# Mutating a minibinder against a Spirochaetales ribosomal subunit interface protein

The target is a ribosomal subunit interface protein from Spirochaetales, or possibly one domain of it. Its site spans strand residues K54, H56 and G60 to V64, a loop bearing R58 and W59, and a helix running from around E90 into the tail at H97.

Target sequence: MNVTIKSVHFDASESTREFLEERLQKIDFATDKIVDLDFTLTREKDHQFEIEAKLHFRWGLRAVVKTKSYDLNQGIHELVDKVDMKVRKEVEKVQEHKA

The starting binder has 76 residues and meets the site with one strand, two helices and nearby loops.

Starting binder: GKKVIVELEDEDGEKYEAEYHFPDDETREDLIRELIGATEWYIEEMRKSKDPKFIKRLLDRMYAMLEVYLEQIAKA

The two are predicted to dock like this:
Amino acid sequence: MNVTIKSVHFDASESTREFLEERLQKIDFATDKIVDLDFTLTREKDHQFEIEAKLHFRWGLRAVVKTKSYDLNQGIHELVDKVDMKVRKEVEKVQEHKA
Amino acid sequence: GKKVIVELEDEDGEKYEAEYHFPDDETREDLIRELIGATEWYIEEMRKSKDPKFIKRLLDRMYAMLEVYLEQIAKA
Repeated sequence: MNVTIKSVHFDASESTREFLEERLQKIDFATDKIVDLDFTLTREKDHQFEIEAKLHFRWGLRAVVKTKSYDLNQGIHELVDKVDMKVRKEVEKVQEHKA
Repeated sequence: GKKVIVELEDEDGEKYEAEYHFPDDETREDLIRELIGATEWYIEEMRKSKDPKFIKRLLDRMYAMLEVYLEQIAKA
């Protein structure tokens, strides 16, 4: 799994990048099923941040998940939770259901 | 970008969706590479299974993916 983190209209600190990477441990179960996971952290004019994740799964599915928050770390936390839920749901659709 | 949603049925008759997002700047070569890679993944997963109902679910999903990708390749 390849992970990228891009910031727009501000410079994300190293601690912010480390926080995101630490939170991503939630999806370690699915790293062999994801080709690319690309984050975009955007500071908007109204002092909000938009956090976006683009998922590219090995079976060709691409998905976009996003959230907005006035607190960058809270937004990252919320976005990673949404990514985790999306990954679990999509992986379930392509997994064999063992009896 | 363009979003395509396909409705499918699982082996229990329950409906589910597959979503495909195609960025506006994706080239024909990128689409072909993705299609080939995804097809290889489906074939390998089907090869691992002894359950014909699961194999059919993946085959149906792979067929839907092929139709969506070939449509995009024709437009690119």

Every structure and outcome here is computed, with no affinity measured. Each candidate adds mutations to the template, the best binder so far, and is compared with it.

## What do P23E and F54R do?

This candidate ranks lower. Binder E23 gains a salt bridge to target K54, while R54 trades phenylalanine's packing on target V94 for a backbone hydrogen bond. Binder L58 also loses V94, and binder S49 its bond to target E96. Those losses may outweigh the new bridge.

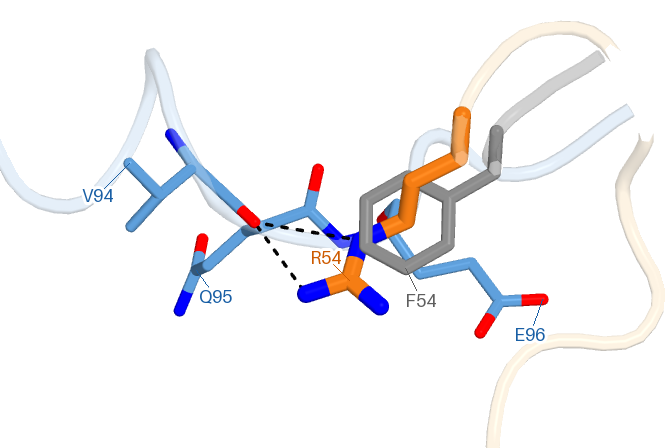
F54R beside target V94, Q95 and E96, with the old side chain gray, the new one orange and target residues blue. These views use one predicted model apiece and draw its polar contacts as dashes; some don't hold up in repeat predictions, and the text doesn't count them.

## How do E19M, H21F and R57T fare?

They rank far lower, and no reliable complex is predicted. In the template, binder E19 only grazes the target, H21 rests on target R62 and V64, and R57 hydrogen-bonds to the backbone of target K93 and Q95. Threonine is probably too short for that job, though any of the mutations could be responsible.

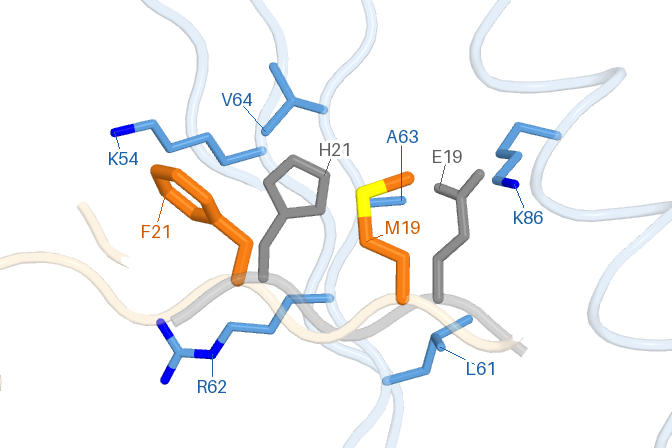
E19M and H21F with target K54, L61, R62, A63, V64 and K86.

## What about E19R with F54Y?

Predicted binding is much weaker, with the binder's placement uncertain. Binder position 19 turns positive near target R62 and K86, which could repel it. F54Y adds a hydroxyl to the ring lying against target V94, Q95 and E96. Their effects cannot be separated.

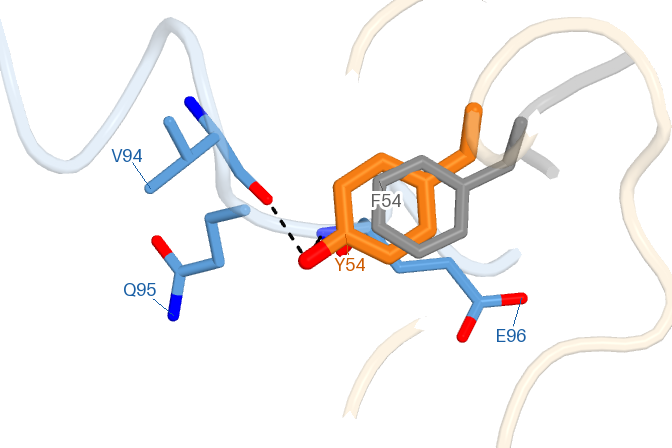
F54Y beside target V94, Q95 and E96.

## Where do E19V and E26Y lead?

The pair is predicted to be very damaging. Binder Y26 makes a hydrogen bond to target R62 in place of glutamate's salt bridge, and V19 loses a faint contact with target K86. These modest changes hardly explain so large a drop.

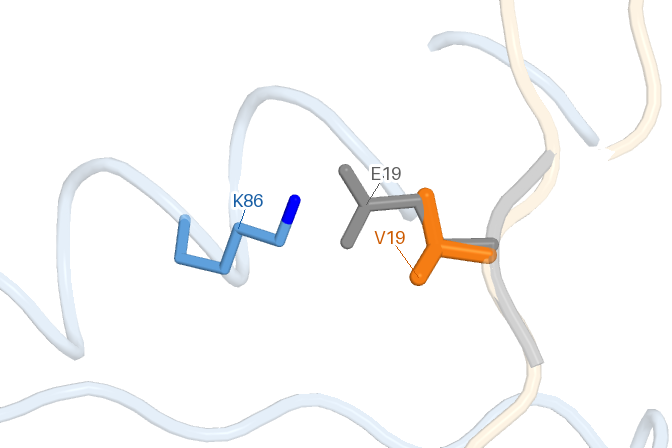
E19V shown with target K86.

## What follows from S49T and R57V?

The candidate ranks lower. Binder T49 keeps the hydrogen bond to target E96, but V57 has no lasting target contact. Binder F54 and L58 also come away from target V94, and binder R61 loses its salt bridge to target E90. Arginine's backbone bonds plausibly hold this end together.

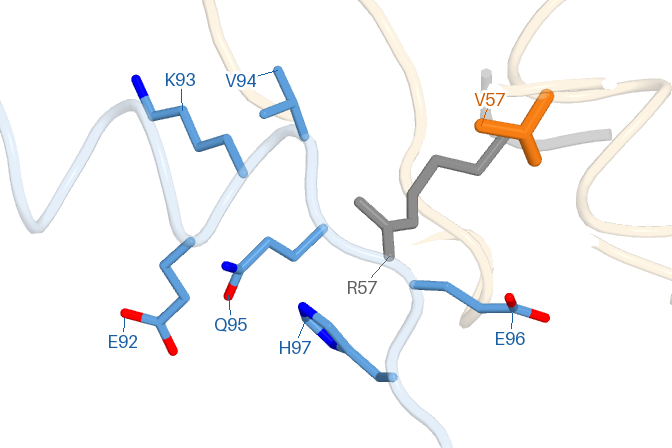
R57V beside target residues E92 through H97.

## How do K15P, P23D and G37D compare?

Together they rank higher and become the new template. Where proline barely reached target R62, binder D23 forms a salt bridge with target K54. Binder P15 makes no steady contact, and D37 only brushes target R58. Along the strand, binder H21 gains packing on target A63, while binder E17 loses its bond to target K93. The bridge may help, but it is not tested alone.

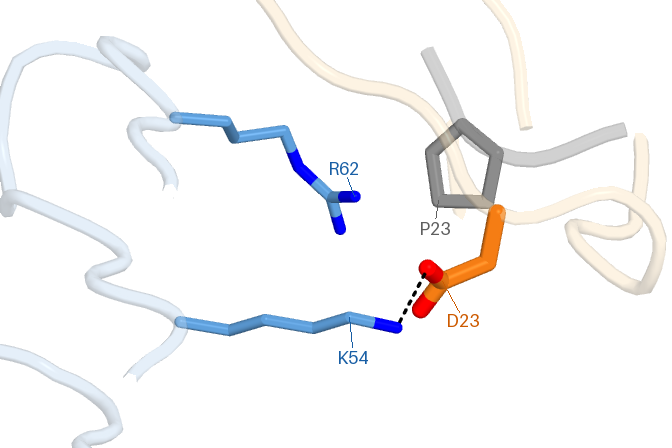
P23D with target K54 and R62.

## What happens with A38L and R57A?

Predicted binding is far weaker, and the model finds no convincing arrangement. Binder A38 sits against target W59, where leucine may be too bulky. Alanine at binder position 57 also cannot make arginine's side-chain bonds to the target backbone.

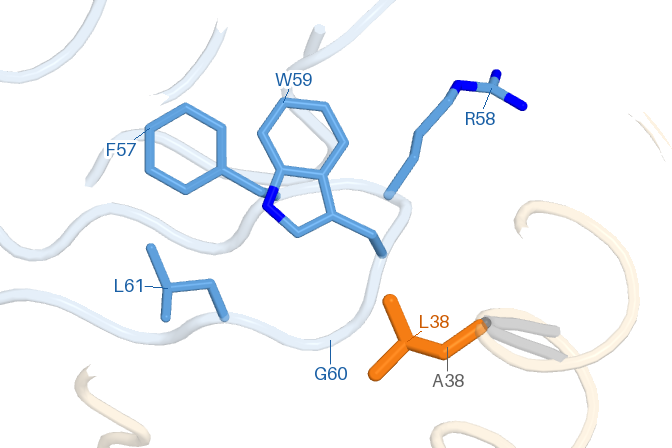
A38L laid onto the template's pose, near target F57, R58, W59, G60 and L61.

## And L58M, M65D and Y69L?

These rank far lower, without a dependable pose. The mutations alter the binder leucine touching target V94, put a charge near target W59 and G60, and remove the tyrosine bonded to G60's backbone. Burying aspartate could be costly, but the cause is unresolved.

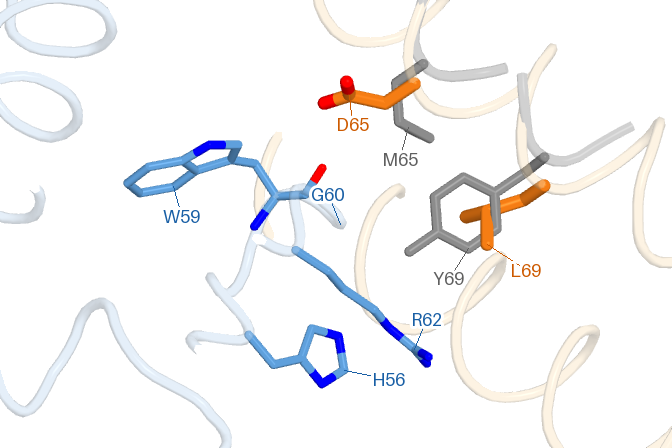
Y69L and M65D with target H56, W59, G60 and R62.

## What comes of H21Y and S49A?

They are predicted to be tolerated, leaving the template in place. Binder Y21 keeps the backbone pairing with target R62 and packs on target K54, A63 and V64. Binder A49 gives up the hydrogen bond to target E96, but binder K50 and D51 form backbone bonds there, perhaps compensating.

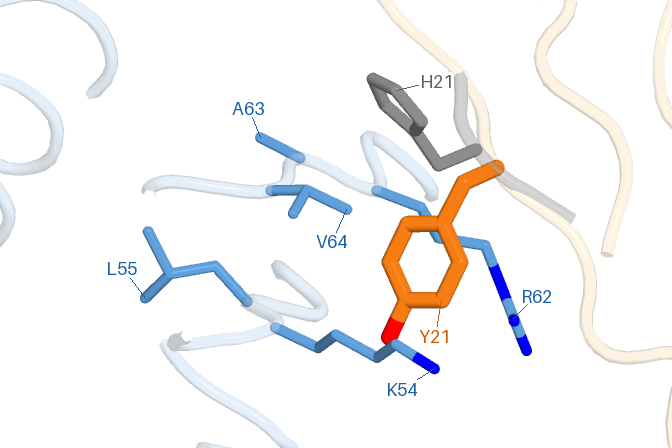
H21Y among target K54, L55, R62, A63 and V64.

## Where do Y20W, D23E and Y42F land?

They rank about level with the template and are not kept. Binder W20 still packs on target L61 and adds a hydrogen bond to target G60's backbone. Binder E23 retains the bridge to target K54, and F42 stays on target W59. Binder R61 loses target E90 and V94, so gains and losses may cancel.

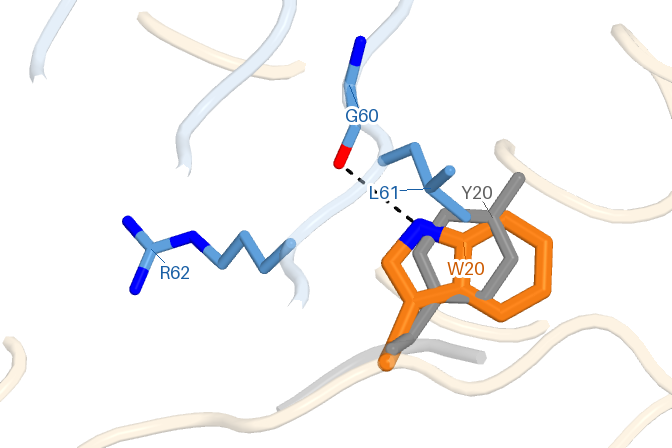
Y20W beside target G60, L61 and R62.

## How do H21W and A38E play out?

The prediction is severe damage, with no trustworthy binding mode. Tryptophan enlarges the binder residue lying over target R62 to V64, although tyrosine fitted there. Glutamate brings both bulk and charge against target W59. As with A38L, crowding is a possible explanation.

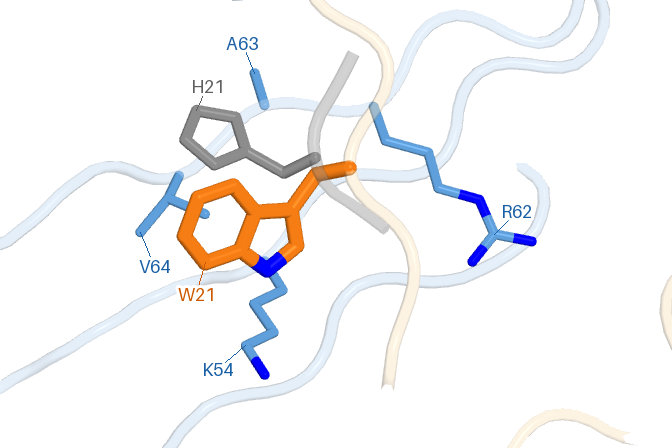
H21W with target K54, R62, A63 and V64.

## What is the effect of E26L and Y42F?

Predicted binding is stronger, and both enter the template. Binder L26 exchanges a salt bridge with target R62 for packing, which suits arginine's hydrocarbon stem. Binder F42 keeps its contact with target W59 without the hydroxyl. Y42F appeared earlier in a level candidate, hinting that leucine contributes, though different accompanying mutations cloud the comparison.

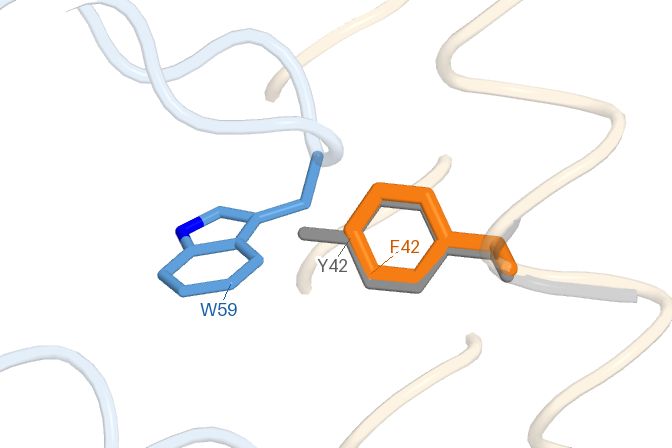
Y42F beside target W59.

## What changes with Y16F and Y69F?

Removing both hydroxyls ranks lower. Binder F16 still packs on target K93 and F69 on target G60, but the hydrogen bond to G60's backbone disappears. That lost bond is the likeliest cause.

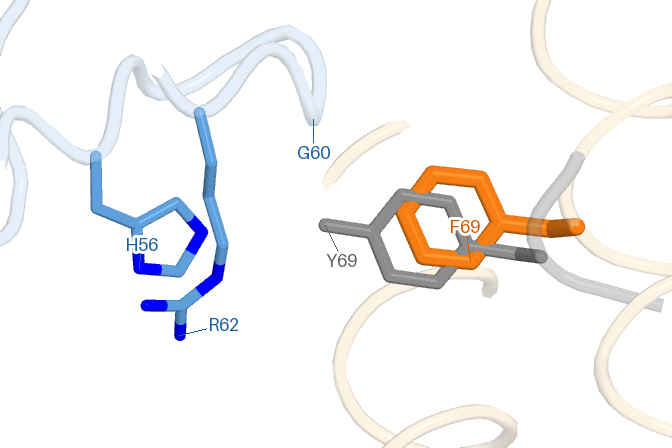
Y69F with target H56, G60 and R62.

## How do A18V and E34D perform?

This pair is predicted to be advantageous and is carried forward. Binder V18 packs on target L61, which alanine scarcely reached. The shorter binder D34 keeps both the packing on target H56 and the salt bridge to target R62, and binder E17 regains its backbone bond to target K93. A snugger hydrophobic fit may explain the gain, though neither mutation is isolated.

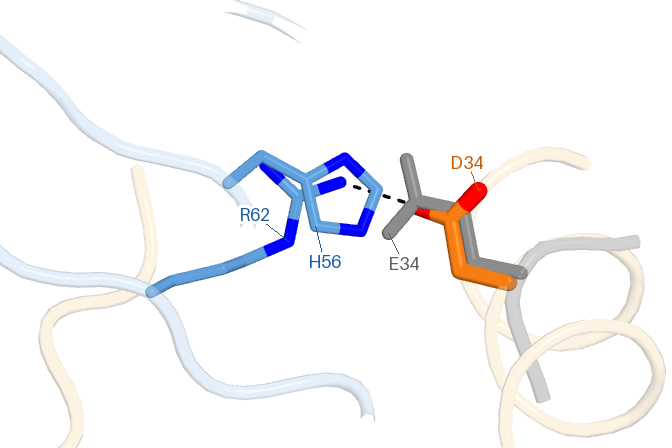
E34D with target H56 and R62.

## What results from E19K and R61G?

The candidate ranks far lower and cannot be placed with confidence. Both original binder residues touch the target only lightly, so contacts explain little. Glycine may destabilize the binder's helix. Every replacement of binder E19, charged or neutral, has accompanied a large drop, suggesting its acid suits the positive surroundings.

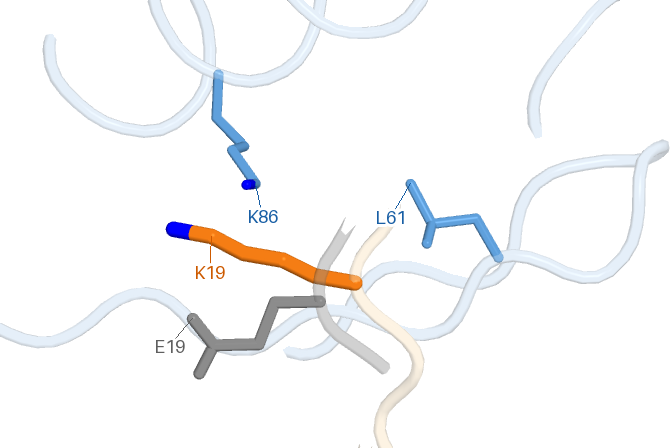
E19K laid onto the template's pose, near target L61 and K86.

## What do F22Q and F54L bring?

The ranking is essentially unchanged, so the template stays. Binder Q22 loses phenylalanine's packing on target R62, which binder H21 takes up. Binder L54 keeps target Q95 and E96 but not V94. The bridge from binder D23 to target K54 also goes, suggesting it is dispensable here.

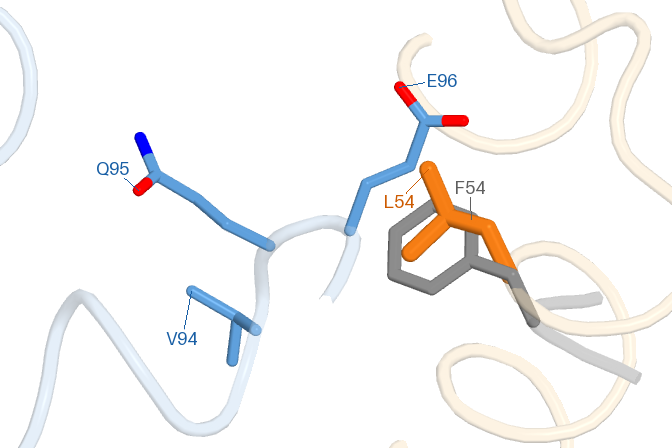
F54L beside target V94, Q95 and E96.

## What does this target want?

The best design carries K15P, A18V, P23D, E26L, E34D, G37D and Y42F. It ranks far higher than the start, with a confidently predicted interface.

Final binder: GKKVIVELEDEDGEPYEVEYHFDDDLTREDLIRDLIDATEWFIEEMRKSKDPKFIKRLLDRMYAMLEVYLEQIAKA

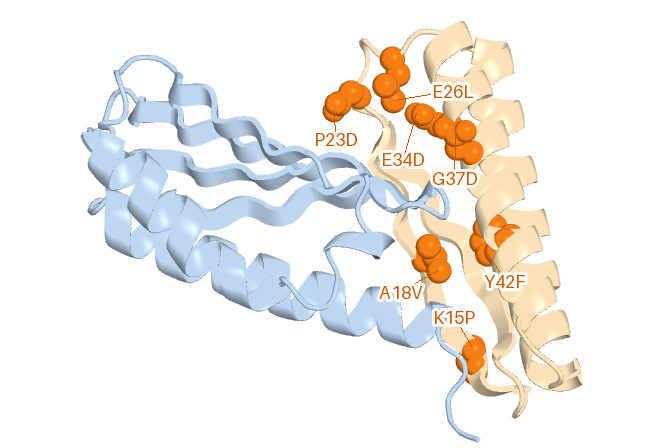
The final complex, with the target pale blue, the binder pale orange and side chains that differ from the start as orange spheres.

The predictions favor a binder strand that pairs with the backbone of target R62 through histidine or tyrosine at position 21, while binder V18 and Y20 cover target L61. They favor acids at binder positions 23 and 34, facing target K54 and R62, and leucine at 26 along R62.

Around target W59, the preferred binder arrangement is a small A38 with aromatic rings at 41 and 42. Binder W41, F54 and L58 cover target V94, with leucine tolerated at 54. Binder R57 and Y69 supply hydrogen bonds to the target backbone, and every candidate replacing either ranks lower.

The predictions also argue against replacing binder E19, enlarging A38, or putting aspartate at 65 or glycine at 61. Since mutations always came in groups, these are leads for individual testing.